# A nanobody against an Xre/MbcA/ParS-like antitoxin

The target was the antitoxin Xre/MbcA/ParS-like toxin-binding domain-containing protein from Alphaproteobacteria.

Target sequence: MAGSPKAVKGTVGTRRSSRTGHLASGQFSLAGSGSFVMRFMDTGGIVDVDRVADAFHMSKGQLAETAGLGAATVSKADRRTSPRAQTRVTEMLEIISRIREWAGGEAQAMAWYRSQPIPALDGRTPEALVKSGKAGAVRDYLDHLALGGFA

Starting nanobody, numbered sequentially along the chain: QVQLVESGGGLVQAGGSLRLSCAASGRTSSFSGMAWFRRAPGKEREFVAAITWTGGTTYYTDSVKGRFTISRDHAKNTVSLQMNSLRPEDTAVYYCAAKEISIFTGESTISWGQGTRVTVSA

Co-folded model of the target and the binder:
């Protein structure tokens, strides 16, 4: 195999939460929508909770509720950078990134995320699904919505 | 109003390669996905490949897996189909399609291009 994939490591950068079915690597580094999450990251690849709250005009308490985190988790530096806190906030941001143009903007995308029931998923909102550990179900729903009727 | 224009079709020998391109113009912000379909002589139009517009997830019909690659260029509003190891049965008119959705209602609309002819000779 071309086992030394010629420095391709330098291009993708930070994240591996890819959902491309035949590519294992992360795909968020360069595309316009993929760079959305990176706008909220520090140089170490950690999502800055304050930037997220500011961008969506939310208090940190409101952000914590939306992401399914305790209020102390988002207010304390060592807890907001924990793997659990980072996963929840990143999953939320990735979903919003996928639909923000379809929704008509970032504020409308957040409204959809928090409030829009999805009948195919038992009428649960994206927020409720992600808080219960089912971000994958939301992503699968968005893939089916985007591609259904084609195949 | 969205318009789709395909290009890159032509005549190629079996085992050869072609790259199709589809340029989208007009309002593209509501695109959820883009796809290639084909219509072979005497057959109905069939699905070939699709890609989600923002997530980049791809799908392929079984007969083209490993040979065809769909990709998109968000900056140029284009989707491409790289077709390798072409076979005579790949001969068809290839159509670009774009799906728009309303995320709040789930309703969708599909727009179609005019098609580009691909002929694969033995």
């Amino acid at each position: 195999m071309a086992g030394s994939p010629k420095a391709v490591k330098g291009t993708v950068g930070t994240r591996r939460s890819s959902r491309t079915g035949h590519l294992a690597s992360g795909q968020f580094s360069l595309a316009g929508s993929g760079s959305f999450v990176m706008r909220f990251m520090d140089t170490g690849g950690i999502v800055d909770v304050d930037r997220v709250a500011d961008a969506f005009h939310m208090s940190k308490g409101q952000l914590a509720e939306t992401a399914g985190l305790g209020a102390a988790t988002v207010s304390k530096a060592d807890r907001r950078t924990s793997p659990r806190a980072q996963t929840r906030v990143t999953e939320m941001l990735e979903i919003i990134s996928r639909i923000r143009e379809w929704a008509g903007g970032e504020a409308q995308a957040m409204a959809w995320y928090r409030s829009q029931p999805i009948p195919a998923l038992d009428g649960r909102t994206p927020e409720a699904l992600v808080k219960s550990g089912k971000a994958g179900a939301v992503r699968d729903y968005l893939d089916h919505l985007a591609l259904g009727g084609f195949a | 109003q969205v318009q789709l224009v395909e290009s890159g079709g032509g005549l190629v020998q079996a085992g050869g390669s072609l790259r199709l391109s589809c340029a989208a113009s007009g309002r593209t912000s509501s695109f959820s996905g883009m796809a290639w379909f084909r219509r072979a002589p005497g057959k109905e139009r069939e699905f070939v490949a699709a890609i989600t517009w923002t997530g980049g997830t791809t799908y392929y019909t079984d007969s083209v897996k490993g040979r065809f690659t769909i990709s998109r260029d968000h900056a140029k509003n284009t989707v491409s189909l790289q077709m390798n190891s072409l076979r005579p049965e790949d001969t068809a008119v290839y159509y670009c399609a774009a799906k728009e959705i309303s995320i709040f209602t789930g309703e969708s609309t599909i727009s179609w291009g005019q098609g580009t002819r691909v002929t694969v000779s033995a």

All structures and binding outcomes described here were predicted by computation, and none was measured in an assay.

## CDR3 and the surface around target F150

Given the CDR3 replacement F104->P, predicted binding to the target rose. F104 had packed against target A103 and W112 and made a backbone hydrogen bond to Q116, whereas proline only grazed W112 and Q116. However, the binder shifted, and its I103 gained a backbone-to-backbone hydrogen bond with target W102. Proline restricts the backbone and may have favored a loop shape that allowed this bond. The mutant became the parent sequence, on which further changes were built and judged.

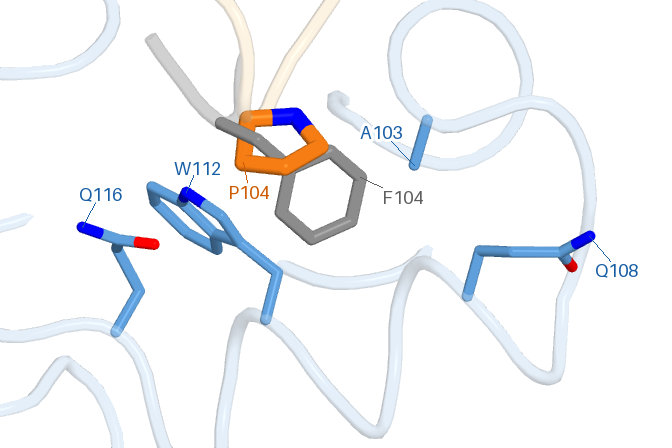
F104->P beside target A103, W112 and Q116, with the old side chain gray, the new one orange and target residues blue. These views use one predicted model apiece and draw its polar contacts as dashes; the text counts only contacts that most of the models share.

Introduced into the parent sequence, I101->V in CDR3 produced no net change in predicted binding. Isoleucine had touched target W102 and L145, while valine, one carbon smaller, kept only L145 in a shifted pose. The contact between this position and W102 thus appeared dispensable. The parent sequence retained I101.

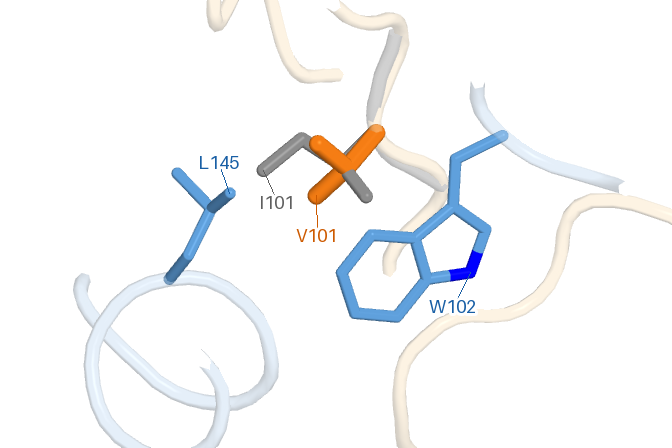
I101->V near target W102 and L145, with the old binder overlaid on the new pose.

Judged against the parent sequence, the A35->L mutant had a far looser predicted hold on the target. A35, in CDR1, had rested against target F150, and with leucine no reliable binding arrangement emerged. There was probably room for a methyl group beside the aromatic ring, but not for a larger, branched side chain. Alanine stayed.

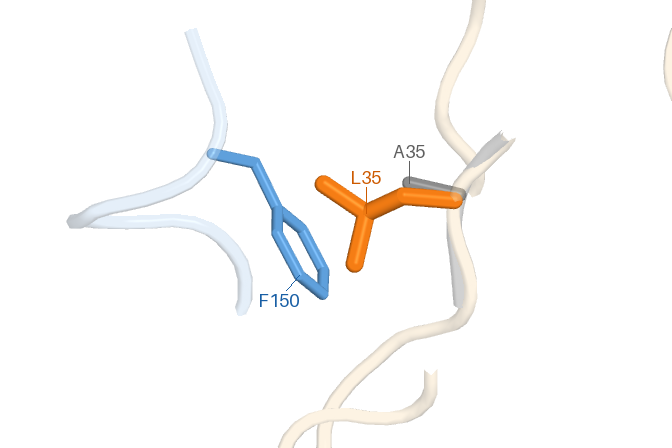
A35->L beside target F150, with the mutant overlaid on the parent's pose.

According to the model, S108->Y in CDR3 probably enhanced recognition of the target. Serine had made no lasting contact. As the pose adjusted, tyrosine lay against target G10, T11, V12 and G149, and its backbone hydrogen-bonded to that of G10. Glycines leave the main chain exposed, which may have offered the flat ring a suitable surface. This mutant became the parent sequence.

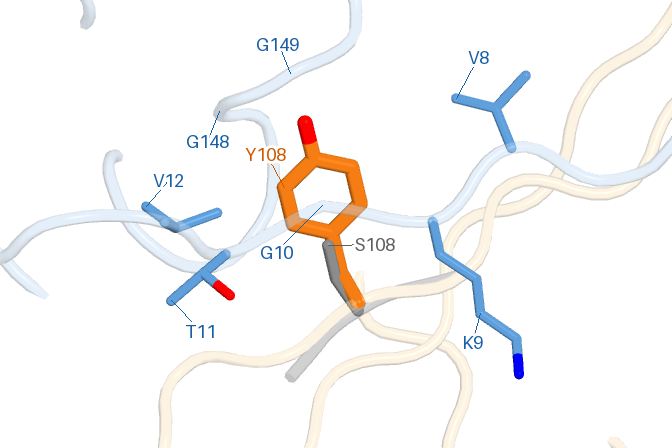
S108->Y near target G10, T11, V12 and G149, with the old binder overlaid on the new pose.

## The loops facing target W102 and L145

Following I101->L, the modelled complex was less stable. Both side chains packed against target W102 and L145, so the contacts did not explain the loss, although the two isomers branch at different carbons and may have fitted differently. The parent sequence was unchanged.

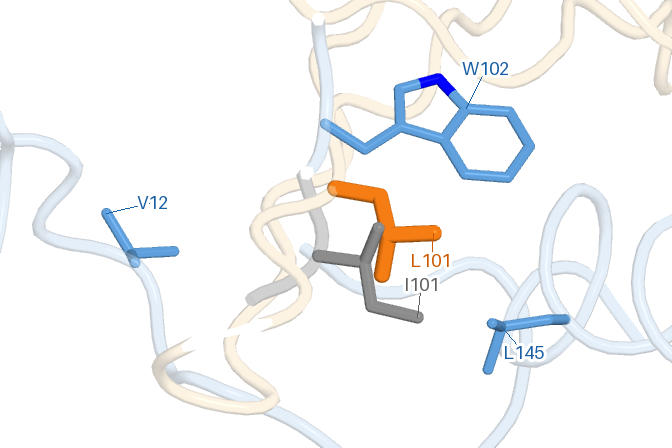
I101->L among target V12, W102 and L145.

With G55->A in CDR2 and I101->L and S102->R in CDR3, computed binding rose. Binder G55 had only skimmed target Q27, S29 and R98, whereas alanine packed against R98. Binder L101 kept the contacts with target W102 and L145, and binder R102, like the serine before it, hardly reached target W102.

Because I101->L alone had been unfavorable in the same parent, the gain presumably depended on one or both of its companions. The new methyl contact at position 55 was a plausible source, but no mutant isolated it. All three replacements were carried forward.

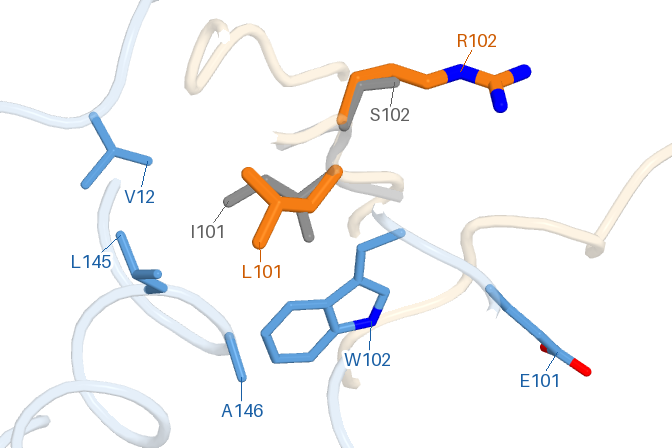
I101->L and S102->R near target E101, W102 and L145.

Introduced together into CDR3, I103->F, G106->H and Y108->R produced a large loss in predicted binding. F103 kept isoleucine's contacts with target I99, W102, A103 and W112, including the backbone bond, and added L145. In the shifted pose, however, H106 lost glycine's backbone bond to target V12. R108 gave up tyrosine's bond to target G10 and its packing along K9 to V12 and G149, merely brushing G148. Release of this target segment may have caused the loss, though the three effects could not be separated. The mutant was set aside.

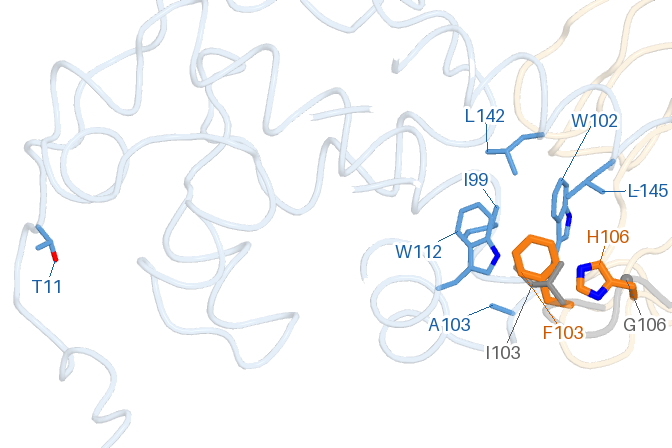
I103->F and G106->H near target T11, I99, W102, W112 and L145.

Compared with the parent sequence, the mutant carrying K99->W, L101->Q and E107->L in CDR3 was predicted to hold the target far more loosely, and it could not be placed with confidence. Binder K99 had hydrogen-bonded to the backbone of target L145 and G148 and packed against A146 and F150. Binder L101 had covered target W102 and L145, while E107 had only fleeting contact with target G10 and T11. Tryptophan cannot reproduce lysine's flexible reach toward two carbonyl groups, and glutamine would put a polar amide on a nonpolar patch. Either could have contributed, and none of the three replacements was kept.

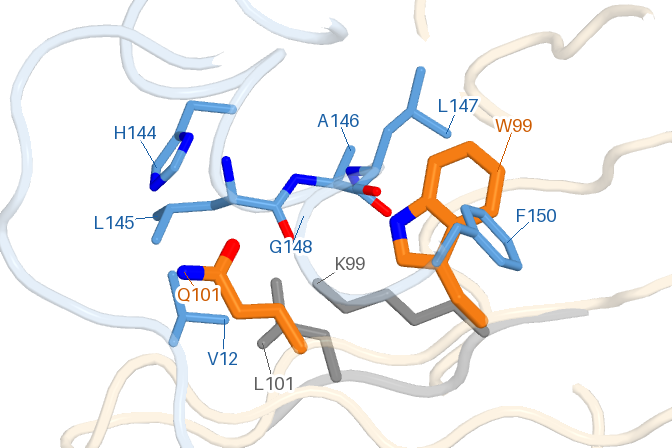
K99->W and L101->Q near target L145, A146, G148 and F150, overlaid on the parent's pose.

In the model, S32->F and M34->F in CDR1, together with Y108->L in CDR3, probably impaired recognition severely. No convincing complex was obtained. In the parent, S32 had sat against target W102 and A146 and hydrogen-bonded to the A146 backbone, M34 had scarcely met target F150, and Y108 had lain along target K9 to V12. Crowding at position 32, a disturbed nanobody core at 34 and loss of the ring at 108 were all possible causes. The parent sequence stood.

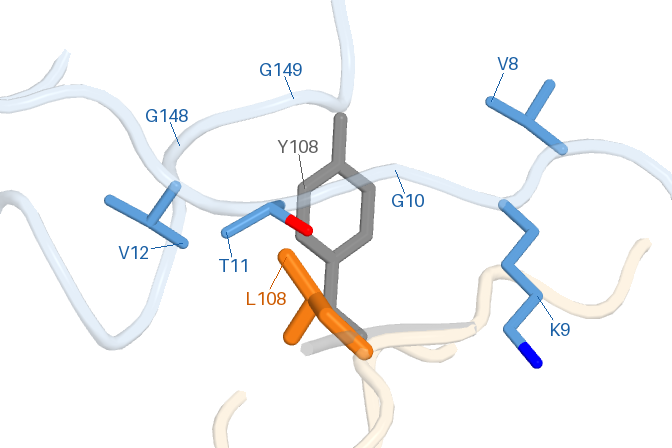
Y108->L beside target K9 to V12 and G149, overlaid on the parent's pose.

After the single replacement I103->G, the predicted complex was far less stable and had no well-defined arrangement. Glycine removed the side chain that had nestled among target I99, W102, A103 and W112. It may also have loosened the backbone that bonded to W102. This suggested that binder I103 was a hydrophobic anchor, and it was retained.

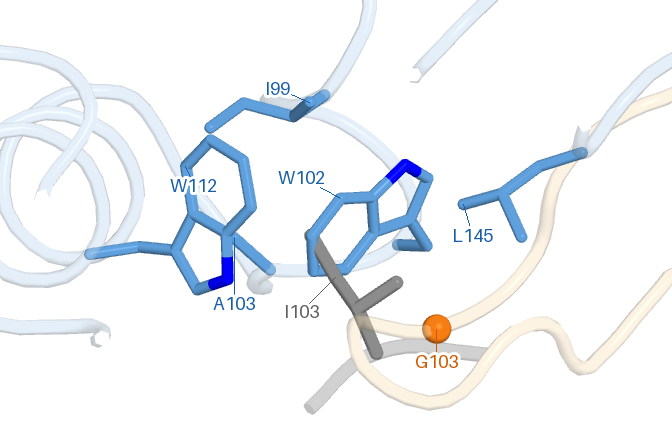
I103->G among target I99, W102, A103 and W112.

Given T54->E in CDR2 with K99->Y and L101->W in CDR3, predicted binding dropped sharply. The mutant had no trustworthy pose, so only the old contacts could be read: T54 against target R98, K99 bonded to the backbone of target L145 and G148, and L101 against target W102 and L145. Glutamate might have paired with the arginine, but any such benefit did not rescue the combination. An aromatic residue at 99 again accompanied a large loss, though again alongside other changes. The mutant was discarded.

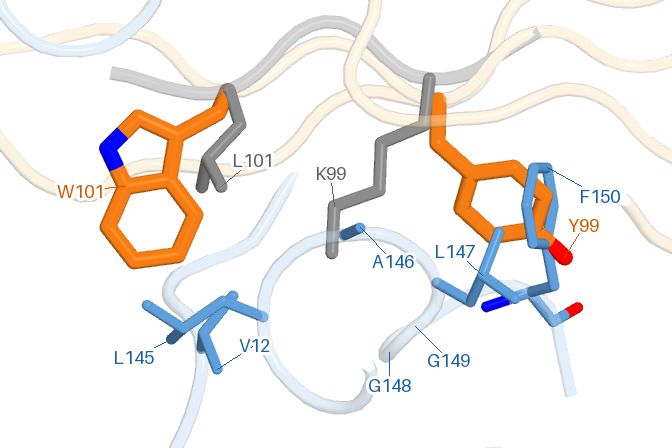
K99->Y and L101->W near target L145, G148 and F150, overlaid on the parent's pose.

## CDR1 and CDR3 against the target helices

Placed in the parent sequence, G33->M in CDR1 produced a large loss in computed binding. Glycine had made only glancing contact with target A146, L147 and F150, and the methionine mutant found no dependable position on the target. Sparse contact need not mean spare room: glycine may have permitted a close approach, or a backbone shape that methionine could not readily adopt. G33 stayed.

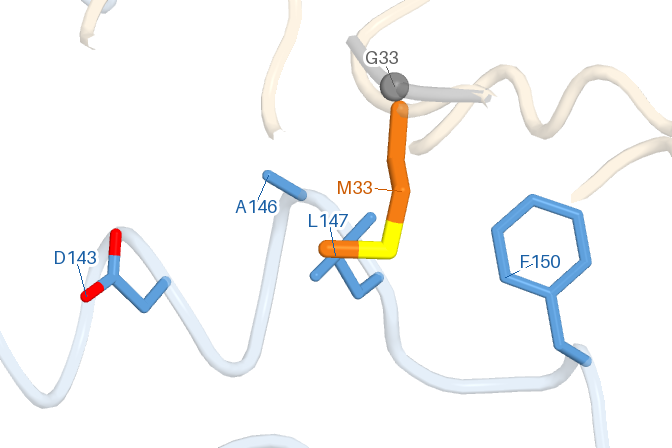
G33->M near target A146, L147 and F150, overlaid on the parent's pose.

Relative to the parent sequence, the I103->L mutant had a looser predicted grip. The pose moved, yet leucine touched the same target residues, I99, W102, A103 and W112, and preserved the backbone bond to W102. These contacts gave no reason for the decline, although isoleucine's branch near the backbone may have suited the site better. Isoleucine was kept.

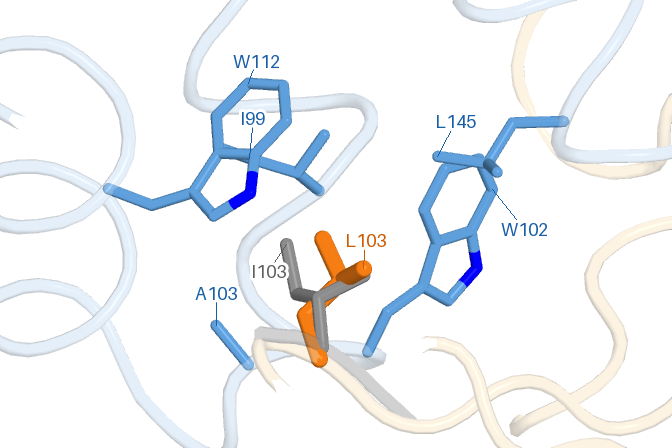
I103->L among target I99, W102, A103 and W112, with the old binder overlaid on the new pose.

The model indicated that T54->V, L101->G and I103->L together probably weakened recognition greatly. The original residues had packed against target R98, against W102 and L145, and into the site around W112, respectively, but no reliable pose remained for comparison. I103->L alone had cost less, so the other replacements probably added to the damage, perhaps through removal of the nonpolar side chain at 101. None was adopted.

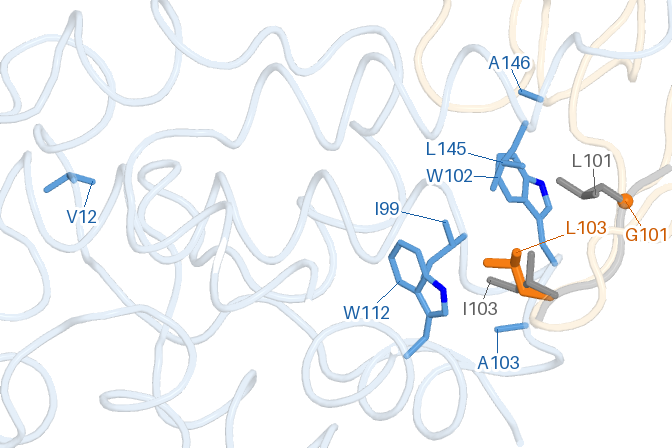
I103->L and L101->G near target I99, W102, W112 and L145.

Following S32->V in CDR1, the computed complex was much less stable, and its geometry was uncertain. Serine had fitted against target W102 and A146 while hydrogen-bonding to the A146 backbone. Valine, like the phenylalanine tried earlier, was bulkier and lacked a hydroxyl, which suggested that the position called for a small hydrogen-bond donor. S32 remained.

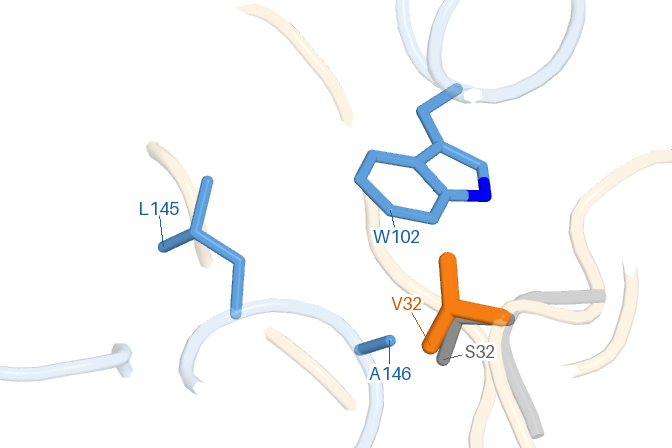
S32->V near target W102, L145 and A146, overlaid on the parent's pose.

## The margins of the interface

With T58->E in CDR2, predicted binding stayed level. Although the pose shifted, neither threonine nor glutamate made a persistent contact with the target, so the added charge probably faced solvent. The parent sequence was left as it was.

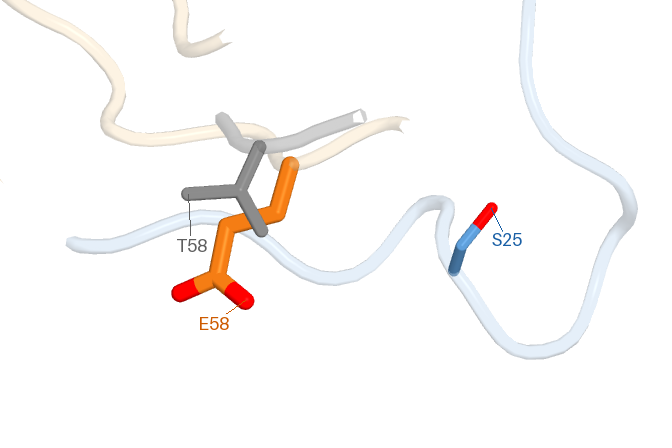
T58->E near target S25.

Introduced into the parent sequence, S30->R in CDR1, T58->I in CDR2 and G106->N in CDR3 produced a gain in predicted binding. Where serine had only brushed target E101 and W102, the longer arginine hydrogen-bonded to the backbone of both. I58 lightly touched target G26 and Q27. N106 kept the backbone bond to target V12 and added packing against V12 and L145, showing that this position did not require glycine. Elsewhere, binder F47 gained contact with target L23, and binder Y59 with target S25 and G26. No single replacement could be credited, and all three were kept.

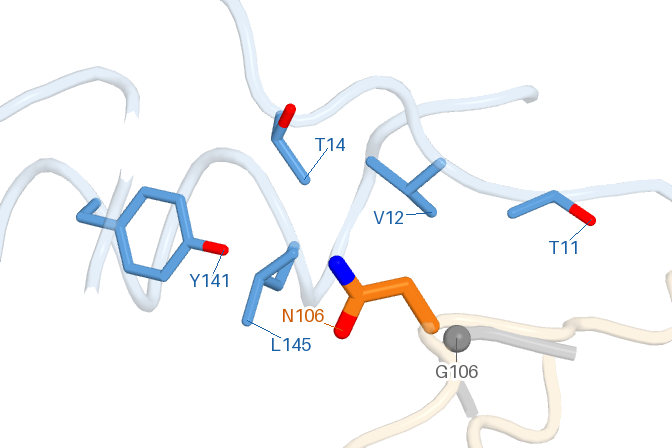
G106->N near target T11, V12, Y141 and L145.

## The interface as a whole

This last mutant was the best of the series and was predicted to bind far better than the starting nanobody. It carried S30->R, G55->A, T58->I, I101->L, S102->R, F104->P, G106->N and S108->Y.

Final sequence: QVQLVESGGGLVQAGGSLRLSCAASGRTSRFSGMAWFRRAPGKEREFVAAITWTAGTIYYTDSVKGRFTISRDHAKNTVSLQMNSLRPEDTAVYYCAAKELRIPTNEYTISWGQGTRVTVSA

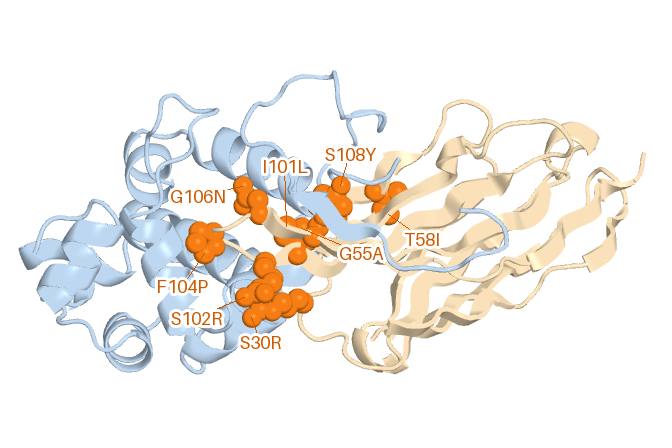
The whole final complex, with the target pale blue, the binder pale orange and side chains that differ from the start as orange spheres.

The predictions favored a CDR3 anchored at two sites. Isoleucine at 103 suited the hydrophobic site formed by target I99, W102, A103 and W112, with proline preferred to phenylalanine beside it at 104. Tyrosine at 108 covered target K9 to V12, and the backbones of binder N106, Y108 and I110 paired with target V12, G10 and V8. Position 101 accommodated a medium-sized aliphatic side chain, although leucine alone fared worse than isoleucine.

Around target L145 to F150, the predictions favored small residues in CDR1: serine at 32, glycine at 33 and alanine at 35. Binder K99 and R30 supplied hydrogen bonds to the target backbone, and binder T54 and A55 packed against target R98, but these four positions were varied only in combinations, so their preferences were less certain. The clearest changes to avoid were added bulk at 32, 33 or 35 and removal of the side chain at 103. Combinations that replaced K99 or Y108 were also consistently disfavored.